# Mutations in an antibody Fv against a 7-cyano-7-deazaguanine reductase

The target is the NADPH-dependent 7-cyano-7-deazaguanine reductase from a Bacillota bacterium.

Target sequence: MRFDVDGPEAVKPEIIETFPYWYAGSDAVITITTDEFVSVCPWSGLPDFATLTIEYIPGEQCIELKSLKYYLYTWRNVGMFYEHIINKLLQDLVDACAPRWMRITGDFSVRGGLHTKAQVEYGEKPHEKEFRS

Starting Fv, with VH and VL each numbered sequentially: VH: QVQLVESGGGVVQPGRSLRLSCAASGFTFSSYAMHWVRQTPDRGLEWVAIIINKKGIAFYADSVKGRFTISRDNYKNTLYLQMNSLRAEDTAVYFCARELDDEEMTIVLAYWGQGTLVTVSS VL: DIQMTQSPSTLSASVGDRVTITCRASQSIGSELAWYQQKPGKAPKLLIYKASTLQTGVPSRFSGSGSGTEFTLTISGLQPDDFVTYYCLQVLRPRTFGQGTKVEIK

Predicted structure:
Amino acid sequence: MRFDVDGPEAVKPEIIETFPYWYAGSDAVITITTDEFVSVCPWSGLPDFATLTIEYIPGEQCIELKSLKYYLYTWRNVGMFYEHIINKLLQDLVDACAPRWMRITGDFSVRGGLHTKAQVEYGEKPHEKEFRS
Amino acid sequence: QVQLVESGGGVVQPGRSLRLSCAASGFTFSSYAMHWVRQTPDRGLEWVAIIINKKGIAFYADSVKGRFTISRDNYKNTLYLQMNSLRAEDTAVYFCARELDDEEMTIVLAYWGQGTLVTVSS
Amino acid sequence: DIQMTQSPSTLSASVGDRVTITCRASQSIGSELAWYQQKPGKAPKLLIYKASTLQTGVPSRFSGSGSGTEFTLTISGLQPDDFVTYYCLQVLRPRTFGQGTKVEIK
């Protein structure tokens, strides 16, 4: 608007690459964490910093990490509220790799004395078998 | 060893176009983000553009948006900068640069060419 | 745009001196800052990235510190080859260099 801030169209999900997962059917959880996520507050034009935690159980494809780095970098001038950011991140990653389950947690910087932590989830995580004596 | 060699600089009139090239060797070119940076004695260093991968996903400094286009040819290991509607203030030495390849996912300019001079004057 | 202001613009010192160069960002950039050295007629050389991480092959007399909006480059025990120009670069959004600090022989 009055700031030189991009809308969500500046995010480029087509950067994301995948590679075949040799162990489809495994319940192994892959966890990717970064404290380098940045976007822009749509009202102030100031940077919003976050730690992202991406957890997923792959289907047929795993996320290639260098492409994920560049995908996240396309967010750095995008003005969106935290609640919308976390949902778009999930949509883009699920579309890219078709996981059996995925959860993304965003731990966003303090704004106005408030600390926001948002979590979104796709699919159902396999439960550990309960074993009772 | 990483090598970057710029070419295509020269003297051009305002309003004209020029294309710069950067020949790369000593690394897997298609795997790295590439940059253009320019320098003048009075304004110092100014970042110009980045191209992230072979799909042409690029970002530009406001001063060159709409006039300059960064591109790459991964078969020729060559980075390009197409400069249209040139202005006197575009006069500079133009460097190409490659990102760092450390374990951190930091995009910084680690390896630089020696530059090519572009002079825009009537 | 995030503006980067270096101080001083010019610094006079002698071989063996300890000097500091300051770079101030117009808004917080976390630790997204790099320092470069440039000799006349040459391309810039990366010294430090992420505010304090020393690039491989750079002498340990160079160090960086700071976060947020205030950053320093310290050179402990200046050598003859260190009397050149230094730039900071923010890499948060998108990329902005400081105007440079020239270190000259007193």
């Amino acid at each position: 608007m009055r700031f030189d801030v991009d809308g969500p169209e500046a995010v480029k999900p087509e950067i994301i690459e995948t590679f075949p997962y040799w162990y489809a059917g495994s319940d192994a959880v892959i966890t990717i964490t970064t404290d380098e996520f940045v976007s822009v507050c749509p009202w102030s034009g100031l940077p919003d910093f976050a730690t992202l935690t991406i957890e997923y159980i792959p289907g047929e494809q795993c996320i290639e990490l260098k492409s994920l780095k560049y995908y996240l970098y396309t967010w750095r001038n995008v003005g969106m509220f935290y609640e919308h950011i976390i949902n778009k991140l999930l949509q883009d990653l699920v579309d890219a790799c078709a996981p059996r389950w995925m959860r993304i947690t965003g731990d966003f910087s303090v704004r106005g004395g408030l600390h926001t932590k948002a979590q979104v989830e796709y699919g159902e995580k396999p439960h550990e078998k309960e074993f009772r004596s | 060893q990483v090598q970057l060699v710029e070419s295509g600089g020269g003297v051009v009139q305002p309003g004209r176009s020029l294309r710069l090239s950067c020949a790369a060797s000593g690394f897997t070119f298609s795997s790295y983000a590439m940059h253009w940076v320019r320098q003048t004695p009075d304004r110092g260093l100014e970042w110009v553009a980045i191209i992230i991968n072979k799909k042409g996903i690029a970002f530009y400094a406001d001063s060159v948006k709409g006039r300059f286009t960064i591109s790459r040819d991964n078969y020729k290991n060559t980075l390009y900068l197409q400069m249209n509607s040139l202005r006197a203030e575009d006069t500079a030495v133009y460097f190409c640069a490659r990102e760092l390849d450390d374990e951190e996912m930091t995009i910084v300019l680690a390896y630089w060419g020696q530059g090519t001079l572009v002079t825009v004057s009537s | 745009d995030i503006q980067m202001t270096q101080s001083p613009s010019t610094l006079s010192a002698s071989v063996g001196d300890r000097v500091t160069i300051t770079c101030r960002a117009s808004q917080s950039i976390g630790s997204e800052l790099a320092w470069y050295q440039q000799k006349p007629g040459k391309a810039p050389k990366l010294l430090i990235y992420k505010a304090s991480t020393l690039q491989t092959g750079v002498p340990s007399r160079f160090s960086g510190s700071g976060s947020g909006t205030e950053f320093t480059l310290t050179i402990s025990g200046l050598q003859p080859d260190d009397f050149v120009t230094y730039y900071c670069l923010q890499v948060l959004r998108p990329r902005t260099f400081g105007q440079g600090t020239k270190v000259e022989i007193k």

All structures and binding effects described here are model predictions, and none is an experimental finding.

## The VH loops around target K69 and Y70

The first variant changes E to G at position 104 and I to L at position 107 of VH, both in CDR-H3. VH E104 has no stable partner, while VH I107 rests against target K69, Y70 and Y73. Summary for the pair: a predicted improvement, and the variant becomes the parent sequence.

The VH G104 backbone hydrogen-bonds to target K69, and VH L107 stays against both tyrosines. VH M105 gains contact with target T34, while VL V91 loses its backbone hydrogen bond to target R76. Shedding an unpaired glutamate may help the loop settle, but neither mutation can be credited alone.

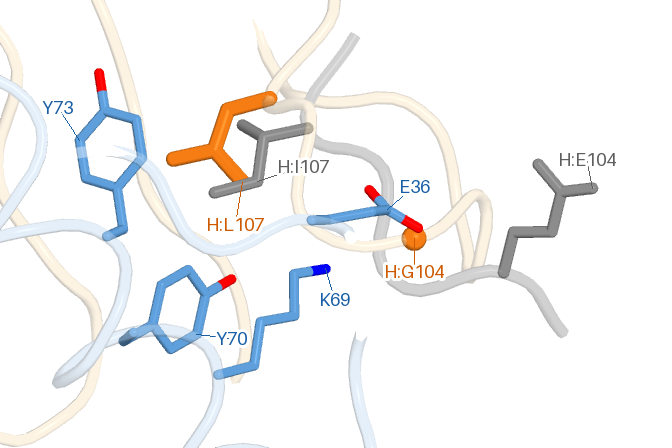
VH E to G at position 104 and I to L at position 107 beside target E36, K69, Y70 and Y73, with old side chains gray, new ones orange and target residues blue. Here and below, any dashes link polar atoms that lie close in one sampled model; a bond that most other predictions lack is treated as absent in the text.

Next is A to I at position 33 of VH, in CDR-H1. The alanine lies against target Y70 and hydrogen-bonds to it through the backbone. On evaluation, this binder is predicted to bind more weakly than the parent sequence, which is retained.

VH I33 still touches target Y70, but the hydrogen bond is gone. VH K55 gains contact with target E14, and VH M105 leaves target T34. The branched side chain probably pushes the tyrosine out of the backbone's reach.

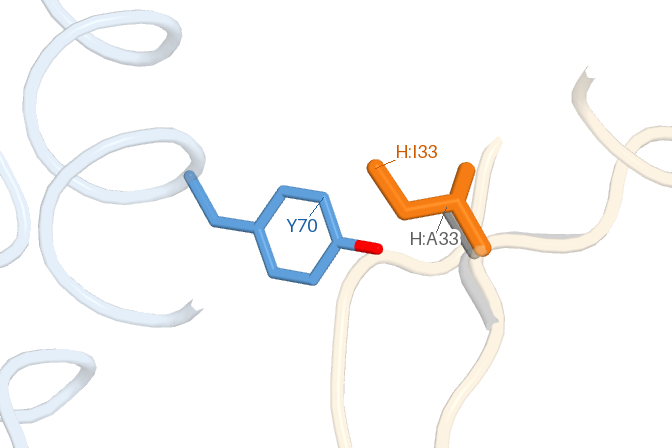
VH A to I at position 33, with target Y70.

In CDR-H2, N to G at position 53 of VH replaces a residue with no lasting target contact. Introduced into this binder, the mutation is a predicted improvement for binding and is carried forward. The glycine has no lasting contact either, so the contacts do not explain the gain.

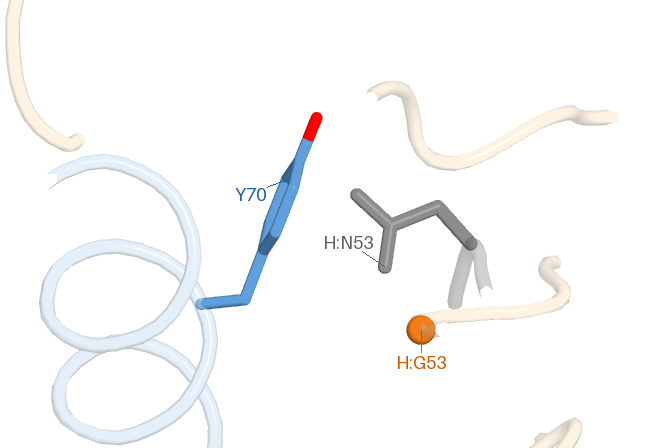
VH N to G at position 53, shown with target Y70.

## CDR-L1 and the VH contacts at target Y70 and T74

This variant changes S to H at position 28 and I to A at position 29 of VL. The old residues only graze target P47 and F49, respectively. The pair leaves predicted binding to the target about unchanged and is not adopted.

VL H28 sits against target P47, while VL A29 has no steady partner. A small gain may offset a small loss, or this edge of the interface may contribute little.

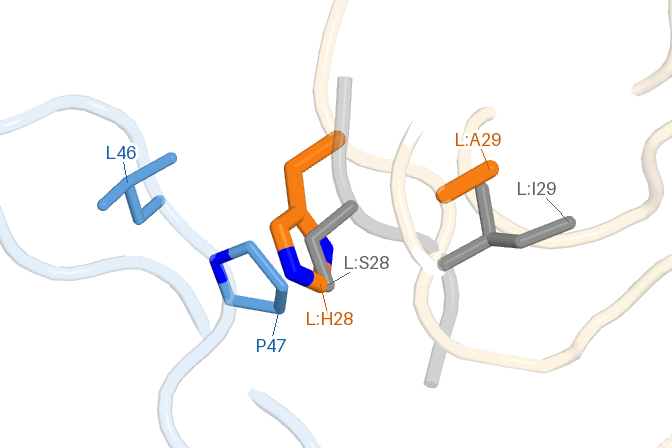
VL S to H at position 28 and I to A at position 29, with target L46 and P47.

A to I at position 33 of VH recurs, now alongside VH G53. The alanine again offers target Y70 both packing and a backbone hydrogen bond. Summary for this mutation: a predicted setback, so alanine stays.

Isoleucine once more keeps the packing and loses the bond, this time with no changes elsewhere. The repeat supports the inference that a small side chain lets the backbone reach the tyrosine.

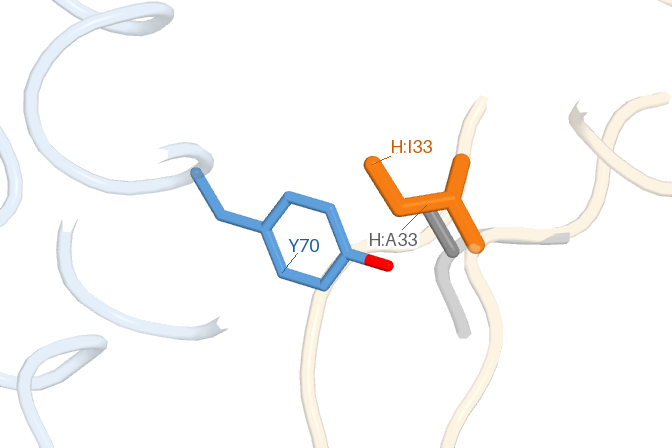
VH A to I at position 33, next to target Y70.

The next variant combines F to V at position 59 of VH, in CDR-H2, with G to L at position 30 of VL, in CDR-L1. VH F59 leans on target T74, and VL G30 brushes target F49. When evaluated, this binder is expected to bind more weakly than the parent sequence and is set aside.

VL L30 now lies against target F49, but VH V59 has no stable contact. The loss of the aromatic ring may outweigh the new packing, although the effects are not separated.

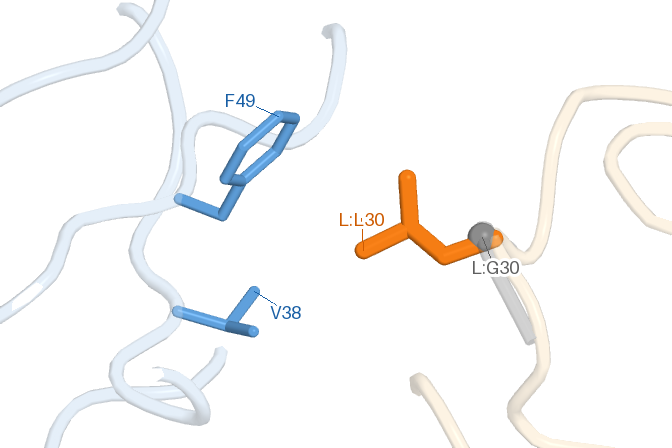
VL G to L at position 30, with target V38 and F49.

## Charged residues and their neighbors in CDR-H2 and CDR-H3

In CDR-H3, VH takes E to L at position 99 and E to V at position 103. VH E99 both contacts and hydrogen-bonds to target Y70, whereas VH E103 has no regular partner. Introduced together, the mutations are a predicted setback for binding, and both glutamates stay.

VH L99 only skims target Y70, and VH V103 only skims target E36. A leucine side chain cannot hydrogen-bond, which makes position 99 the likelier cause, though it is not tested alone.

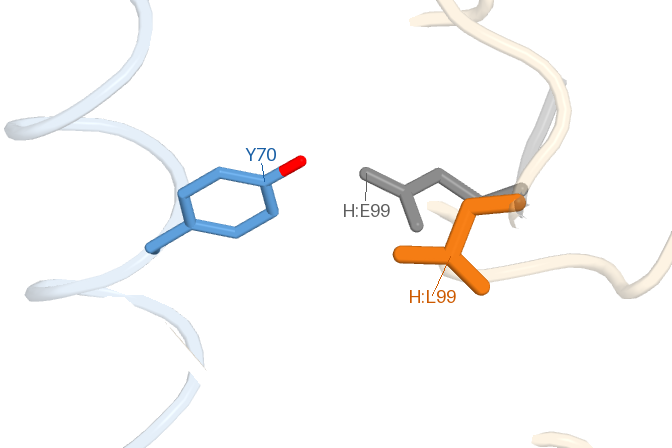
VH E to L at position 99, with target Y70.

K to S at position 54 of VH replaces a CDR-H2 lysine that lies along target E17 and forms a salt bridge with it. The mutation leaves modelled binding essentially unchanged, and the parent sequence keeps its lysine. VH S54 hydrogen-bonds to the same glutamate, suggesting that a neutral donor serves about as well as a charge here.

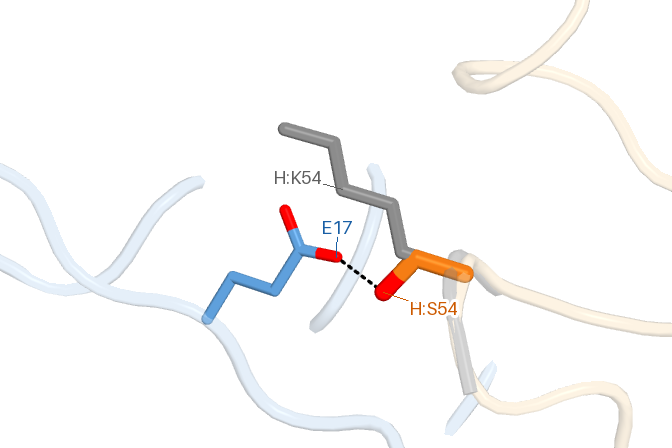
VH K to S at position 54, with target E17.

Back in CDR-H3, VH takes D to S at position 102 and L to Y at position 107. VH D102 lightly touches target K66 and K69, and VH L107 nestles against target Y70 and Y73. Summary for the pair: a large predicted setback, and neither is kept.

VH S102 grazes target K66. VH Y107 retains the packing and adds a hydrogen bond to the target K69 backbone, and other bonds appear to target E14 and Y73. However, the backbone bonds from VH A33 to target Y70 and from VH M105 to target E36 disappear, as does the salt bridge from VH K54 to target E17. The larger ring may shift how the Fv sits, though the serine could share the blame.

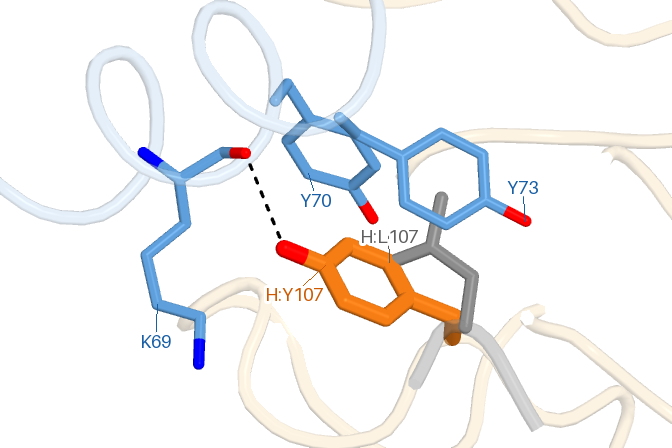
VH L to Y at position 107, with target K69, Y70 and Y73.

## CDR-H3 and the VL loops near target E36, F49 and R76

This variant pairs T to A at position 106 of VH with R to Y at position 93 of VL, in CDR-L3. VH T106 brushes target E36 and R76. VL R93 contacts target V40 and N77, and hydrogen-bonds to that asparagine and the target G45 backbone. On evaluation, this binder is predicted to bind more strongly than the parent sequence and replaces it.

VH A106 keeps the same faint contacts, while VL Y93 lies against target R76 and N77. VH K55 gains a hydrogen bond to the target E14 backbone, VH F59 reaches target Y73, and VH E99 forms a salt bridge with target K66. VH I57 leaves target E14, and VL K50 loses its salt bridge to target E36. Removing a positive charge near target R76 may help, but the credit belongs to the pair.

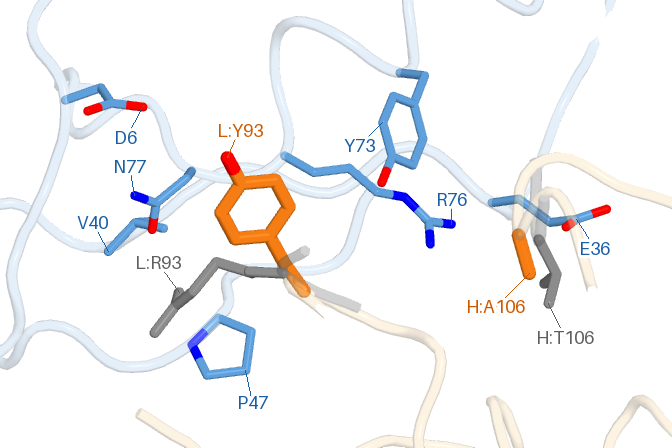
VL R to Y at position 93 and VH T to A at position 106, with target residues including E36, V40, R76 and N77.

M to I at position 105 of VH alters a residue that touches target T34, E36, K69 and L72 and bonds to that glutamate through its backbone. Introduced into this binder, it is a neutral change for predicted binding, so methionine stays.

VH I105 preserves these contacts and adds target Y73. VL K50 regains its salt bridge to target E36, while VH D102 loses one to target K69. The site seems to accept either hydrophobic shape.

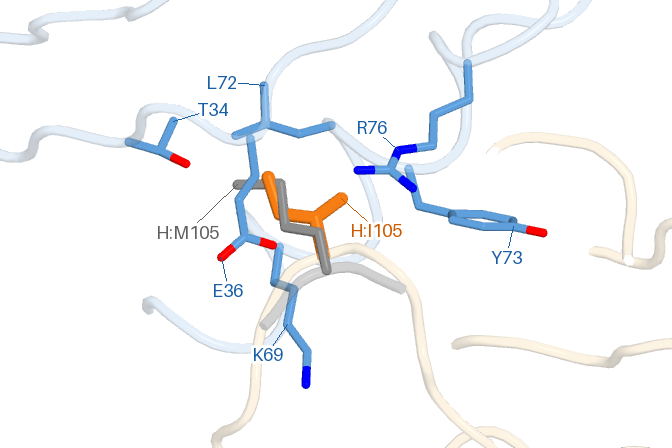
VH M to I at position 105, with target T34, E36, K69, L72, Y73 and R76.

In CDR-L3, VL takes L to V at position 92 and Y to D at position 93. VL L92 covers target V38, P47 and F49 and makes a backbone hydrogen bond to target R76, while VL Y93 rests on target R76 and N77. The pair greatly weakens predicted binding to the target and is dropped.

VL V92 reaches only target P47, and VL D93 only target N77. VL K50 gains packing and a salt bridge with target E36, while VH D102 loses its bridge to target K66. The shorter side chains probably leave this partly hydrophobic surface poorly covered, though their separate costs are unknown.

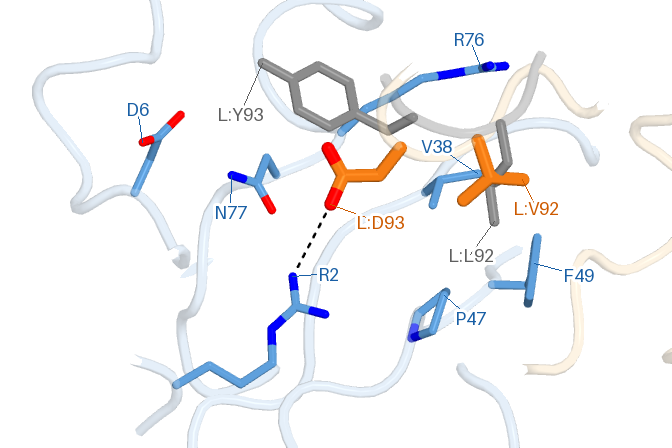
VL L to V at position 92 and Y to D at position 93, with target residues including V38, P47, F49, R76 and N77.

Next, G to S at position 104 of VH accompanies R to F at position 95 of VL. VH G104 by now only grazes target E36 and K69, and VL R95 hydrogen-bonds to target Y73. Summary for these mutations: a predicted neutral change, and the parent sequence stands.

VH S104 hydrogen-bonds to target E36 and, through its backbone, to target K69. VL F95 makes only slight contact with target Y73. VL K50 gains its salt bridge to target E36, but VH D102 loses its bridges to target K66 and K69. The polar gains and losses plausibly cancel.

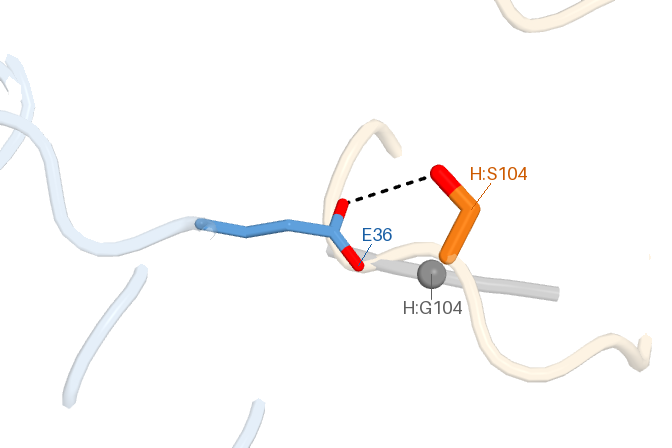
VH G to S at position 104, with target E36.

Another variant changes G to R at position 30 and R to Y at position 95 of VL. VL G30 skims target F49, and VL R95 hydrogen-bonds to target Y73. When evaluated, this binder is predicted to bind more strongly than the parent sequence, and both mutations are kept.

VL R30 lies against target F49 and hydrogen-bonds to the target D35 backbone, while VL Y95 preserves the bond to target Y73. VH I50 gains contact with that tyrosine, and VL K50 bridges to target E36. Target R76 loses its salt bridge with VL E32, its backbone bond from VL L92 and its packing with VL Y93. Arginine's long stem and polar tip may suit position 30, and tyrosine offers a hydroxyl that phenylalanine lacks, but neither effect is isolated.

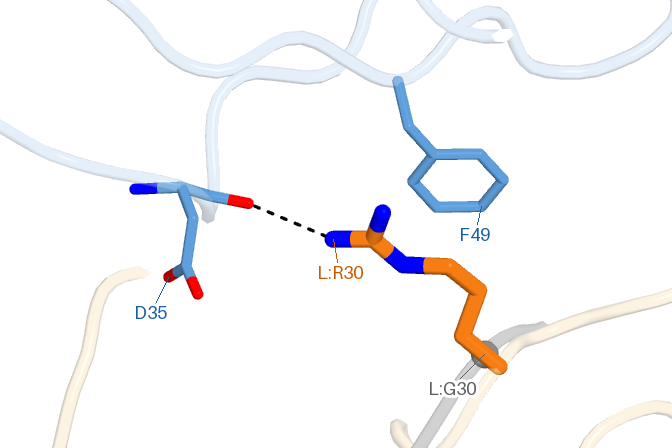
VL G to R at position 30, with target D35 and F49.

## The whole interface

This last variant is the best overall, with a confidently modelled interface and predicted binding far better than that of the starting Fv. It carries VH G53, G104, A106 and L107, and VL R30, Y93 and Y95.

Final Fv: VH: QVQLVESGGGVVQPGRSLRLSCAASGFTFSSYAMHWVRQTPDRGLEWVAIIIGKKGIAFYADSVKGRFTISRDNYKNTLYLQMNSLRAEDTAVYFCARELDDEGMALVLAYWGQGTLVTVSS VL: DIQMTQSPSTLSASVGDRVTITCRASQSIRSELAWYQQKPGKAPKLLIYKASTLQTGVPSRFSGSGSGTEFTLTISGLQPDDFVTYYCLQVLYPYTFGQGTKVEIK

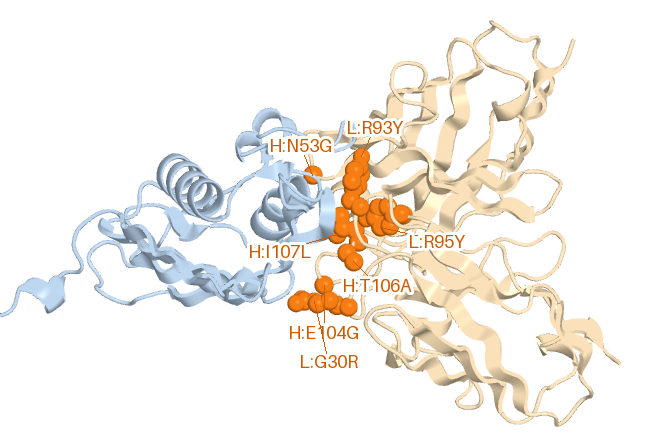
The final complex, with the target pale blue, the binder pale orange and side chains that differ from the start as orange spheres.

The predictions favor a binder that fits closely around target Y70 and Y73. That means a small residue at VH 33, whose backbone can bond to target Y70, and probably a hydrogen-bonding glutamate at VH 99, an aromatic ring at VH 59, a medium aliphatic side chain at VH 107 and a hydrogen-bonding group at VL 95. Glycine is favored over asparagine at VH 53, for reasons the contacts do not reveal.

Around target V38, P47, F49 and N77, the favored combination is leucine at VL 92, tyrosine at VL 93 and arginine at VL 30, all inferred from paired mutations. There is latitude at VH 54, for lysine or serine, and at VH 105, for methionine or isoleucine.

The predictions argue against isoleucine at VH 33 and against the variants that remove the VH 59 ring or the VH 99 carboxylate. They argue most strongly against shortening VL 92 and 93 together, and against pairing tyrosine at VH 107 with serine at VH 102, where new hydrogen bonds come at the expense of established ones.